The target is a bacterial plasmid stabilization protein.

Target sequence: MTIIKDVYFMNRLYIILRYIARDKKSASKKFENELNQKIKALIDSPYKYRASYYFESNEYRDLIYHGYTIIYKVQSDKILVLDIFKWQEK

Starting minibinder sequence: SERTRKTKALLKSYIEFLAFRLDQSEEEKEKLKTGTLSPEKAAEFKKVARKFLKDAENLGLKNESNKDDFDAFLNGDEKAIESIQNLVEKAMQ

All structures and effects on binding described here are computed, and none has been measured.

## Variant 1: L18->I and L22->F

The starting design is the first baseline. In its first helix, L18, which contacts target D6 and Y8, becomes isoleucine, and L22, which contacts target D6 and L80, becomes phenylalanine. The pair is predicted to be very harmful. No reliable binding arrangement emerges. Branching near the backbone at 18 or a bulky ring at 22 may spoil the fit, but the effects cannot be separated.

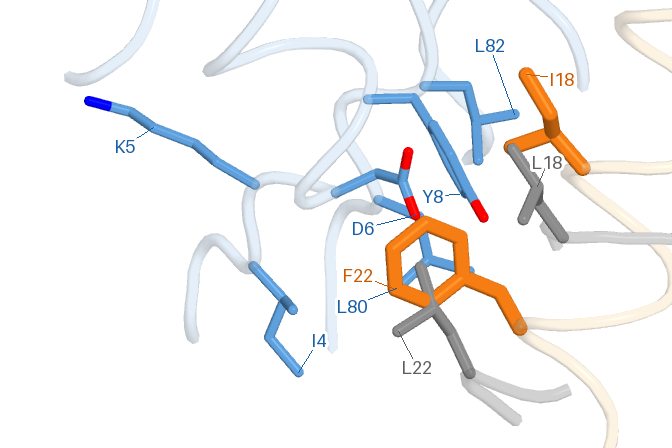
L18->I and L22->F near target D6, Y8 and L80, with old side chains in gray, new ones in orange and target residues in blue. These views use one predicted model apiece and draw its polar contacts as dashes; the description keeps to bonds found in a majority of the models.

## Variant 2: A19->R and S38->P

Binder A19, which rests against target L82, becomes arginine, while S38, a loop residue without a stable target contact, becomes proline. Together they are predicted to do great harm, leaving the binder's placement uncertain. A long, charged side chain probably suits this hydrophobic spot poorly, although proline could also disturb the binder's fold.

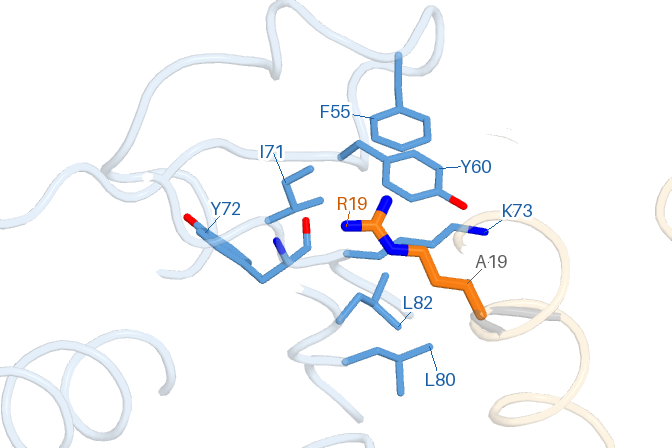
A19->R near target Y60, I71 and L82, with the variant laid onto the earlier pose.

## Variant 3: K12->R and Q93->F

Binder K12 touches target F55, whereas the terminal Q93 has no lasting partner. Replacing them with arginine and phenylalanine is predicted to be helpful, and this variant becomes the baseline.

Binder R12 lies against target Y54 and F55, and F93 reaches target R12 and F85. Binder T7, L11 and I15 gain target W87, Y54 and Y60, respectively, while binder Y14 and L18 leave target Y8. Both new side chains have flat groups suited to aromatic neighbors, so either could contribute.

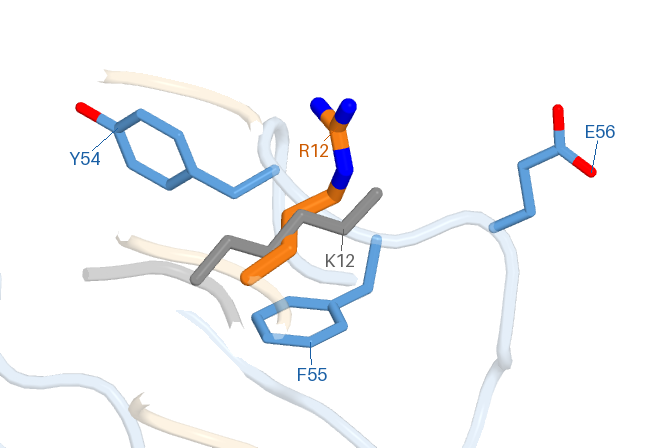
K12->R beside target Y54, F55 and E56.

## Variant 4: E16->Q

Binder E16, in the first helix, rests on target F55. Removing its charge with glutamine is predicted to be very harmful. Q16 keeps F55 and hydrogen bonds to the backbone of target Y54, but the pose shifts. Binder R12 exchanges F55 for polar contacts with target Y53 and E56, and binder I15 trades target Y60 and I71 for F85. The new bonds apparently fail to repay the lost packing.

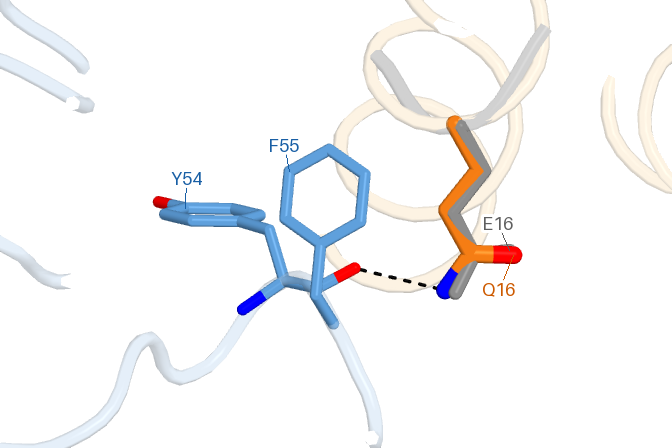
E16->Q near target Y54 and F55, with the old binder laid onto the new pose.

## Variant 5: L18->M

Methionine replaces binder L18, which in the baseline contacts target D6 and L82. The prediction is that this mutation is harmful. M18 keeps L82 but exchanges D6 for target Y8 and D83, and binder L22 loses target I4. Leucine's particular shape may seat this end of the helix better than a longer, flexible chain does.

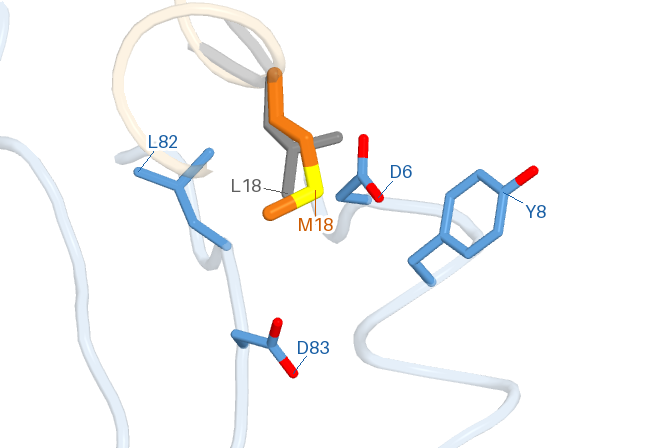
L18->M among target D6, Y8, L82 and D83.

## Variant 6: E16->V

Binder E16, beside target F55, becomes the smaller, nonpolar valine, a change predicted to be harmful. V16 still touches F55, and binder K8 gains a hydrogen bond to target Y53. These contacts do not explain the decline, though valine's low helix propensity or the missing charge might.

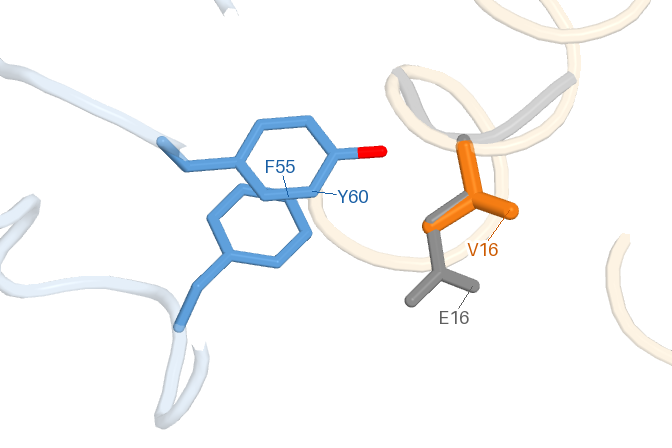
V16 in place of E16, near target F55 and Y60.

## Variant 7: F93->L

The binder's terminal F93, which contacts target R12 and F85, becomes leucine. Considerable harm is predicted. L93 settles on target I15 instead, and the first helix regains target Y8 while binder T7 loses target W87 and L11 loses target Y54 and F85. Leucine seems to favor a different patch, drawing the binder away from these aromatic residues.

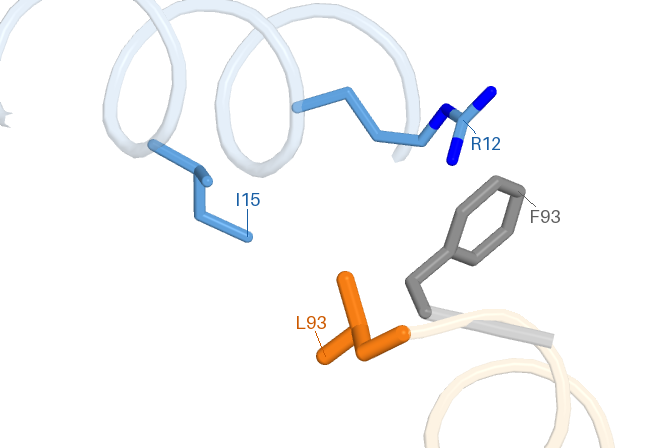
F93->L near target R12 and I15, with the old binder laid onto the new pose.

## Variant 8: L22->K and E82->Q

Binder L22, which touches target I4, D6 and L80, becomes lysine, and E82, which only grazes target Y8 from the fifth helix, becomes glutamine. This combination is predicted to be very harmful and yields no dependable model of the complex. Placing a charge between hydrophobic I4 and L80 is the likelier cause, although neither mutation is tested alone.

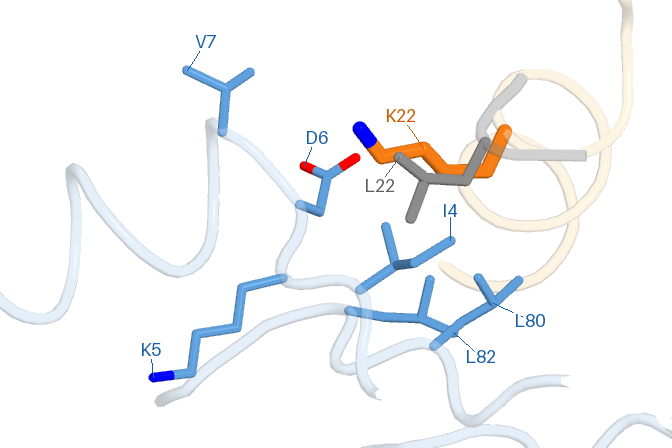
L22->K near target I4, D6 and L80.

## Variant 9: E16->D

Aspartate shortens binder E16, the neighbor of target F55, while preserving its charge. The mutation is predicted to be strongly harmful. D16 hydrogen bonds to target Y60 but no longer lies against F55. Since glutamine and valine also fall short, the position seems to need glutamate's length and charge together.

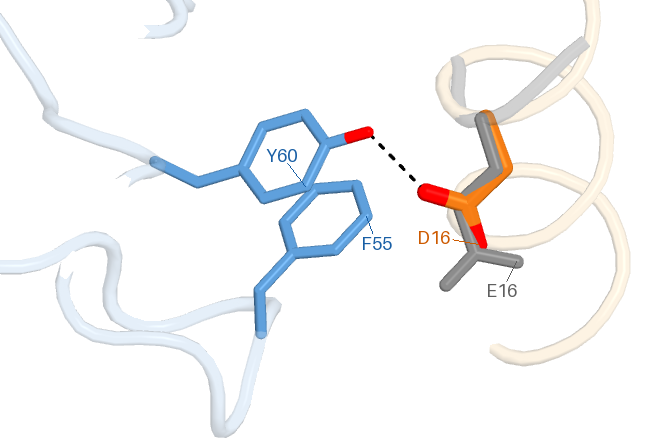
E16->D near target F55 and Y60.

## Variant 10: L18->F

Binder L18, in contact with target D6 and L82, becomes phenylalanine. This is predicted to be very harmful, and the binder cannot be placed with confidence. A rigid ring is probably too large for the site, which fits the earlier suggestion that shape matters here beyond hydrophobicity.

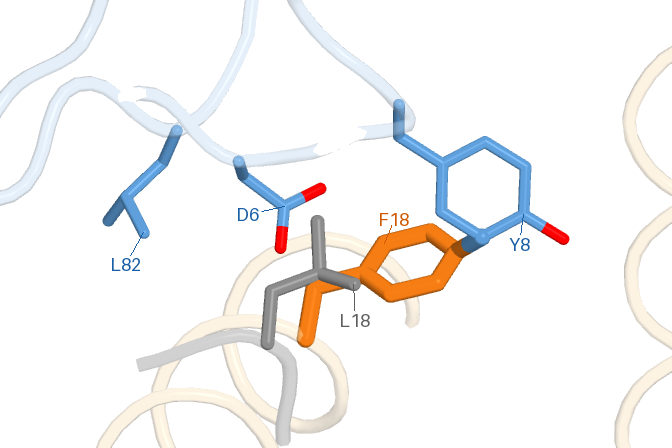
L18->F near target D6, Y8 and L82.

## Variant 11: L18->Y and A19->G

Tyrosine replaces binder L18, next to target D6 and L82, and glycine replaces A19, also next to L82. The predicted effect is again severely harmful, with no trustworthy pose. Tyrosine may crowd the site as phenylalanine seems to, while glycine removes a methyl group and tends to weaken helices.

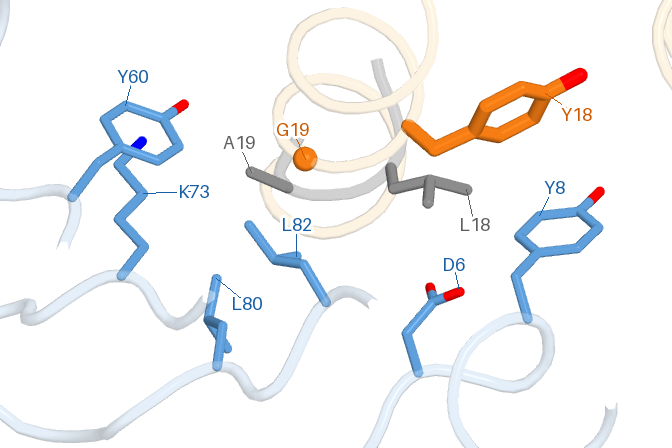
L18->Y and A19->G near target D6, Y8, L80 and L82.

## Variant 12: D23->N

Binder D23, in the first helix, hydrogen bonds to target Q75 and forms a salt bridge with target K78. Its conversion to asparagine is predicted to be helpful and is carried into the baseline. N23 hydrogen bonds to both residues, and binder K8 gains a hydrogen bond to target Y53. A neutral amide may satisfy these partners at a lower cost in shedding water than a carboxylate.

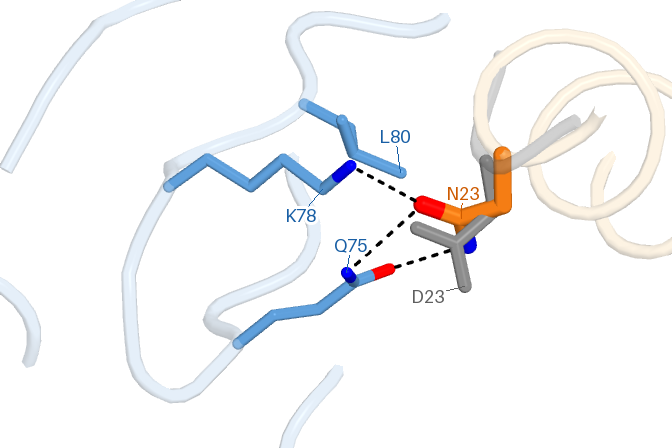
D23->N beside target Q75, K78 and L80.

## Variant 13: V88->Y and F93->Q

Binder V88, in the fifth helix and without a regular target contact, becomes tyrosine. F93, against target R12 and F85, reverts to glutamine. The pair is predicted to be harmless but brings no gain, so the baseline stands.

Q93 has no stable partner, and Y88 brushes target R12 and D83. Binder R12 and Q85 gain hydrogen bonds to the target's Y54 backbone and Y8, respectively, while binder N23 and N86 lose theirs to target Q75 and Y8. Tyrosine may partly replace the lost ring, or F93 may matter less than its leucine replacement suggests.

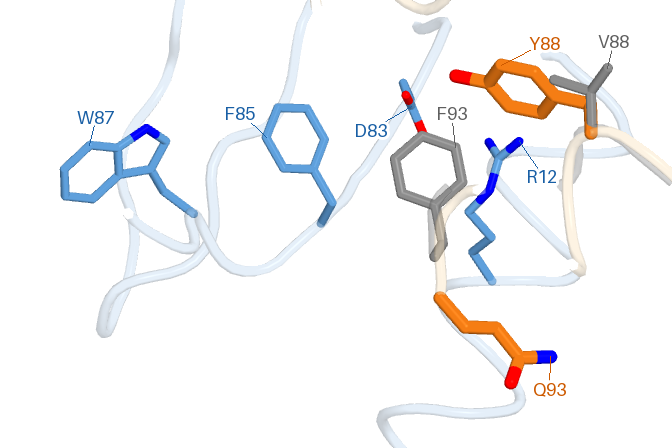
V88->Y and F93->Q near target R12, D83, F85 and W87.

## Variant 14: Q85->S

Serine replaces binder Q85, which meets target Y8 from the fifth helix. The mutation is predicted to be harmless, with no advantage, and is not kept. S85 still touches Y8, which gains binder L18 as a neighbor but loses its hydrogen bond from binder N86. Side-chain length appears to matter little here.

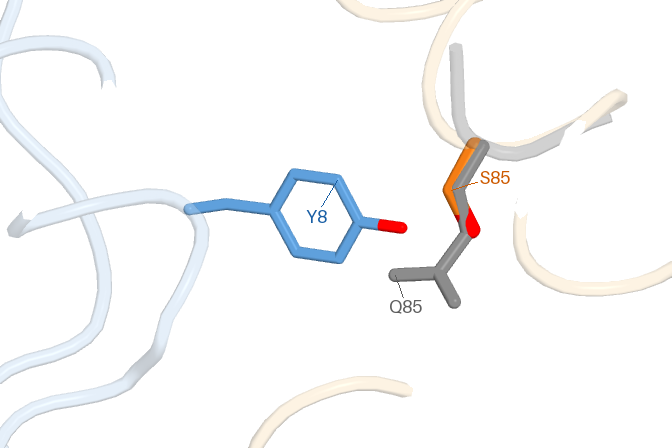
Q85->S beside target Y8.

## Variant 15: I15->V

Binder I15 sits in the first helix among target F55, Y60, I71, L82 and D83. Trimming it to valine is predicted to be helpful, giving a new baseline. V15 retains all these neighbors. Binder K8 now lies against target Y54, and M92 meets target W87 through packing and a backbone hydrogen bond, although binder N86 loses its bond to target Y8. The smaller side chain may let the binder settle more closely.

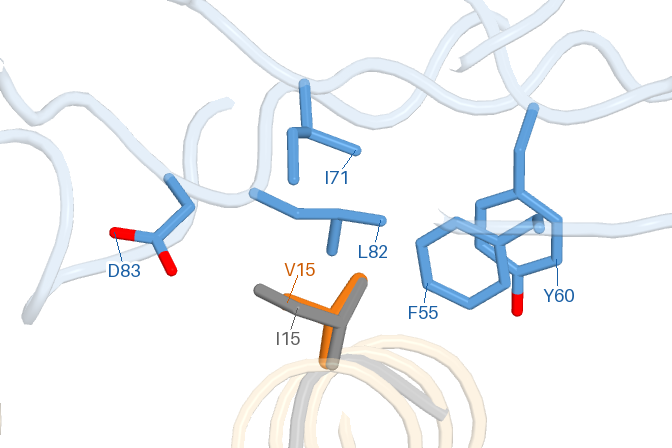
I15->V among target F55, Y60, I71, L82 and D83.

## Variant 16: F93->L

Binder F93 now contacts target R12, D83, F85 and W87. In this setting, leucine is predicted to be harmful, though less so than before. L93 again moves to target I15, and binder Y14 and L18 return to target Y8. Binder K8 exchanges target Y53 and Y54 for W87, and V15 loses target I71. The recurrence supports the inference that leucine encourages a poorer seating.

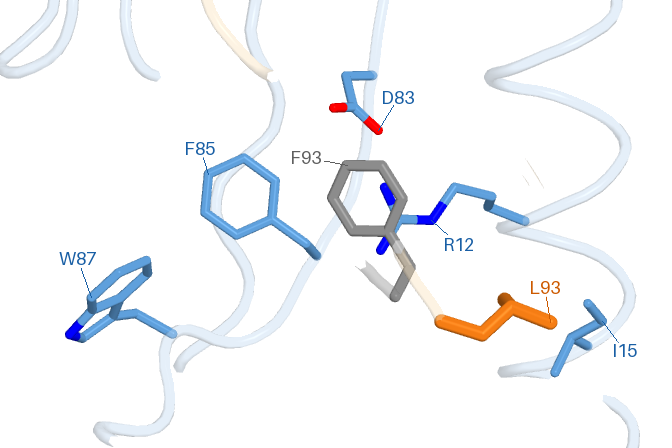
F93->L near target R12, I15, F85 and W87.

## Variant 17: R12->K and E16->L

Binder R12, against target Y54 and F55, reverts to lysine, and E16, against F55, becomes leucine. Marked harm is predicted for the pair. K12 keeps only F55, while L16 touches F55 and target Y60. Binder K8 loses target Y54, L22 loses target I4, and M92 loses its backbone bond to target W87. Either mutation could be responsible, but every earlier replacement of E16 is also unfavorable.

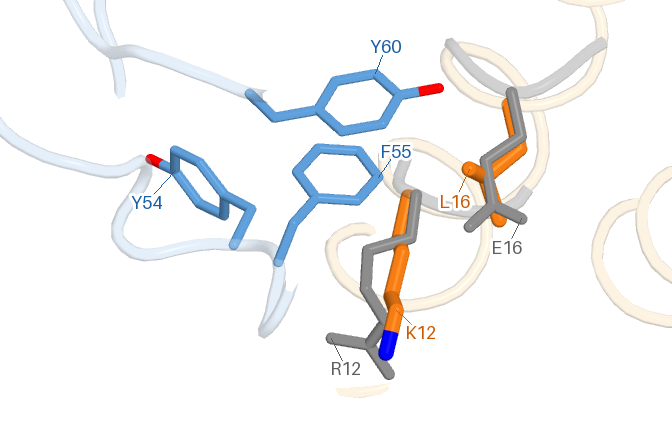
R12->K and E16->L near target Y54, F55 and Y60.

## Variant 18: Y14->F and L22->V

Binder Y14, in slight contact with target Y8, becomes phenylalanine, and L22, against target I4, D6 and L80, becomes valine. These mutations are jointly predicted to be harmful. V22 keeps its neighbors, and binder F14 and L18 rest on Y8. However, binder L18 loses target D6, N23 its bond to target Q75, and E89 its contact with Y8. Either mutation might unsettle the helix.

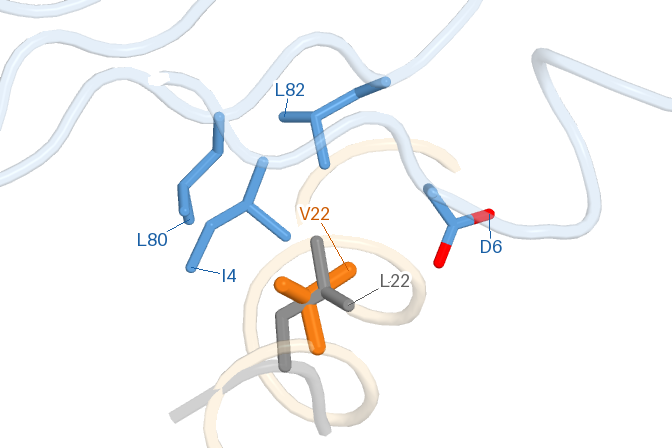
L22->V near target I4, D6 and L80.

## Variant 19: E89->D

Binder E89, in the fifth helix, touches target Y8 and forms a salt bridge with target R12. Shortening it to aspartate is predicted to be harmful. D89 preserves both interactions, and binder N86 regains its bond to Y8, but binder K8 loses target Y54, and N23 and M92 lose their hydrogen bonds to target Q75 and W87. Holding the bridge with a shorter chain may pull the binder out of position.

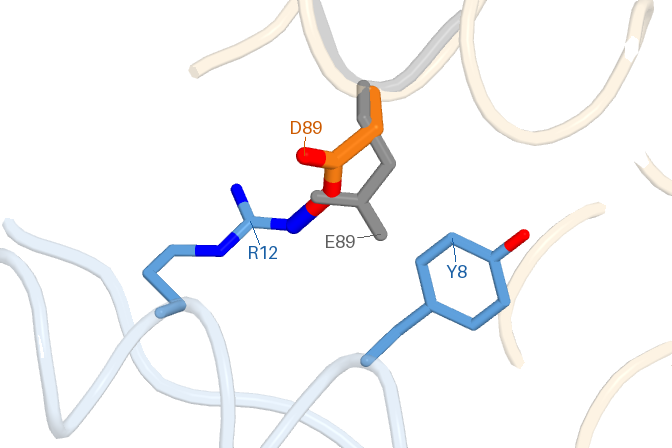
E89->D beside target Y8 and R12.

## The resulting design and the target's preferences

The best design is variant 15, which carries K12->R, I15->V, D23->N and Q93->F. It is predicted to be far better than the starting design, with a confidently modelled interface.

Final sequence: SERTRKTKALLRSYVEFLAFRLNQSEEEKEKLKTGTLSPEKAAEFKKVARKFLKDAENLGLKNESNKDDFDAFLNGDEKAIESIQNLVEKAMF

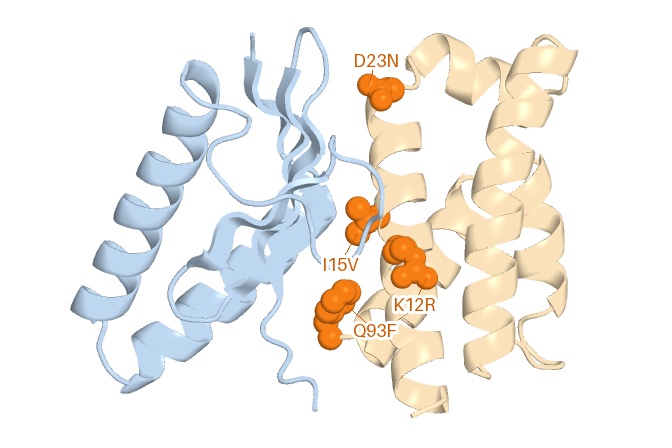
The final complex, with the target in pale blue, the binder in pale orange and side chains that differ from the start as orange spheres.

The predictions favor a first helix that lays modestly sized hydrophobic side chains across the target's strands: valine at 15 near target Y60 and I71, leucine at 18 and alanine at 19 against target L82, and leucine at 22 between target I4 and L80. Binder T7, K8, L11 and R12 engage the target's aromatic Y53, Y54, F55, F85 and W87. Glutamate is preferred at 16, beside target F55, and a neutral amide at 23, facing target Q75 and K78.

At the binder's other end, the predictions favor glutamate at 89 for the bridge to target R12, with M92 against target W87 and phenylalanine at 93, although the need for that ring is less certain. Position 85 tolerates serine. They disfavor rings or methionine at 18, every tested replacement at 16, aspartate at 89 and leucine at 93. Paired mutations also caution against charge at 19 or 22. Throughout, a new hydrogen bond or hydrophobic contact appears to be worth little if it displaces the packing around it.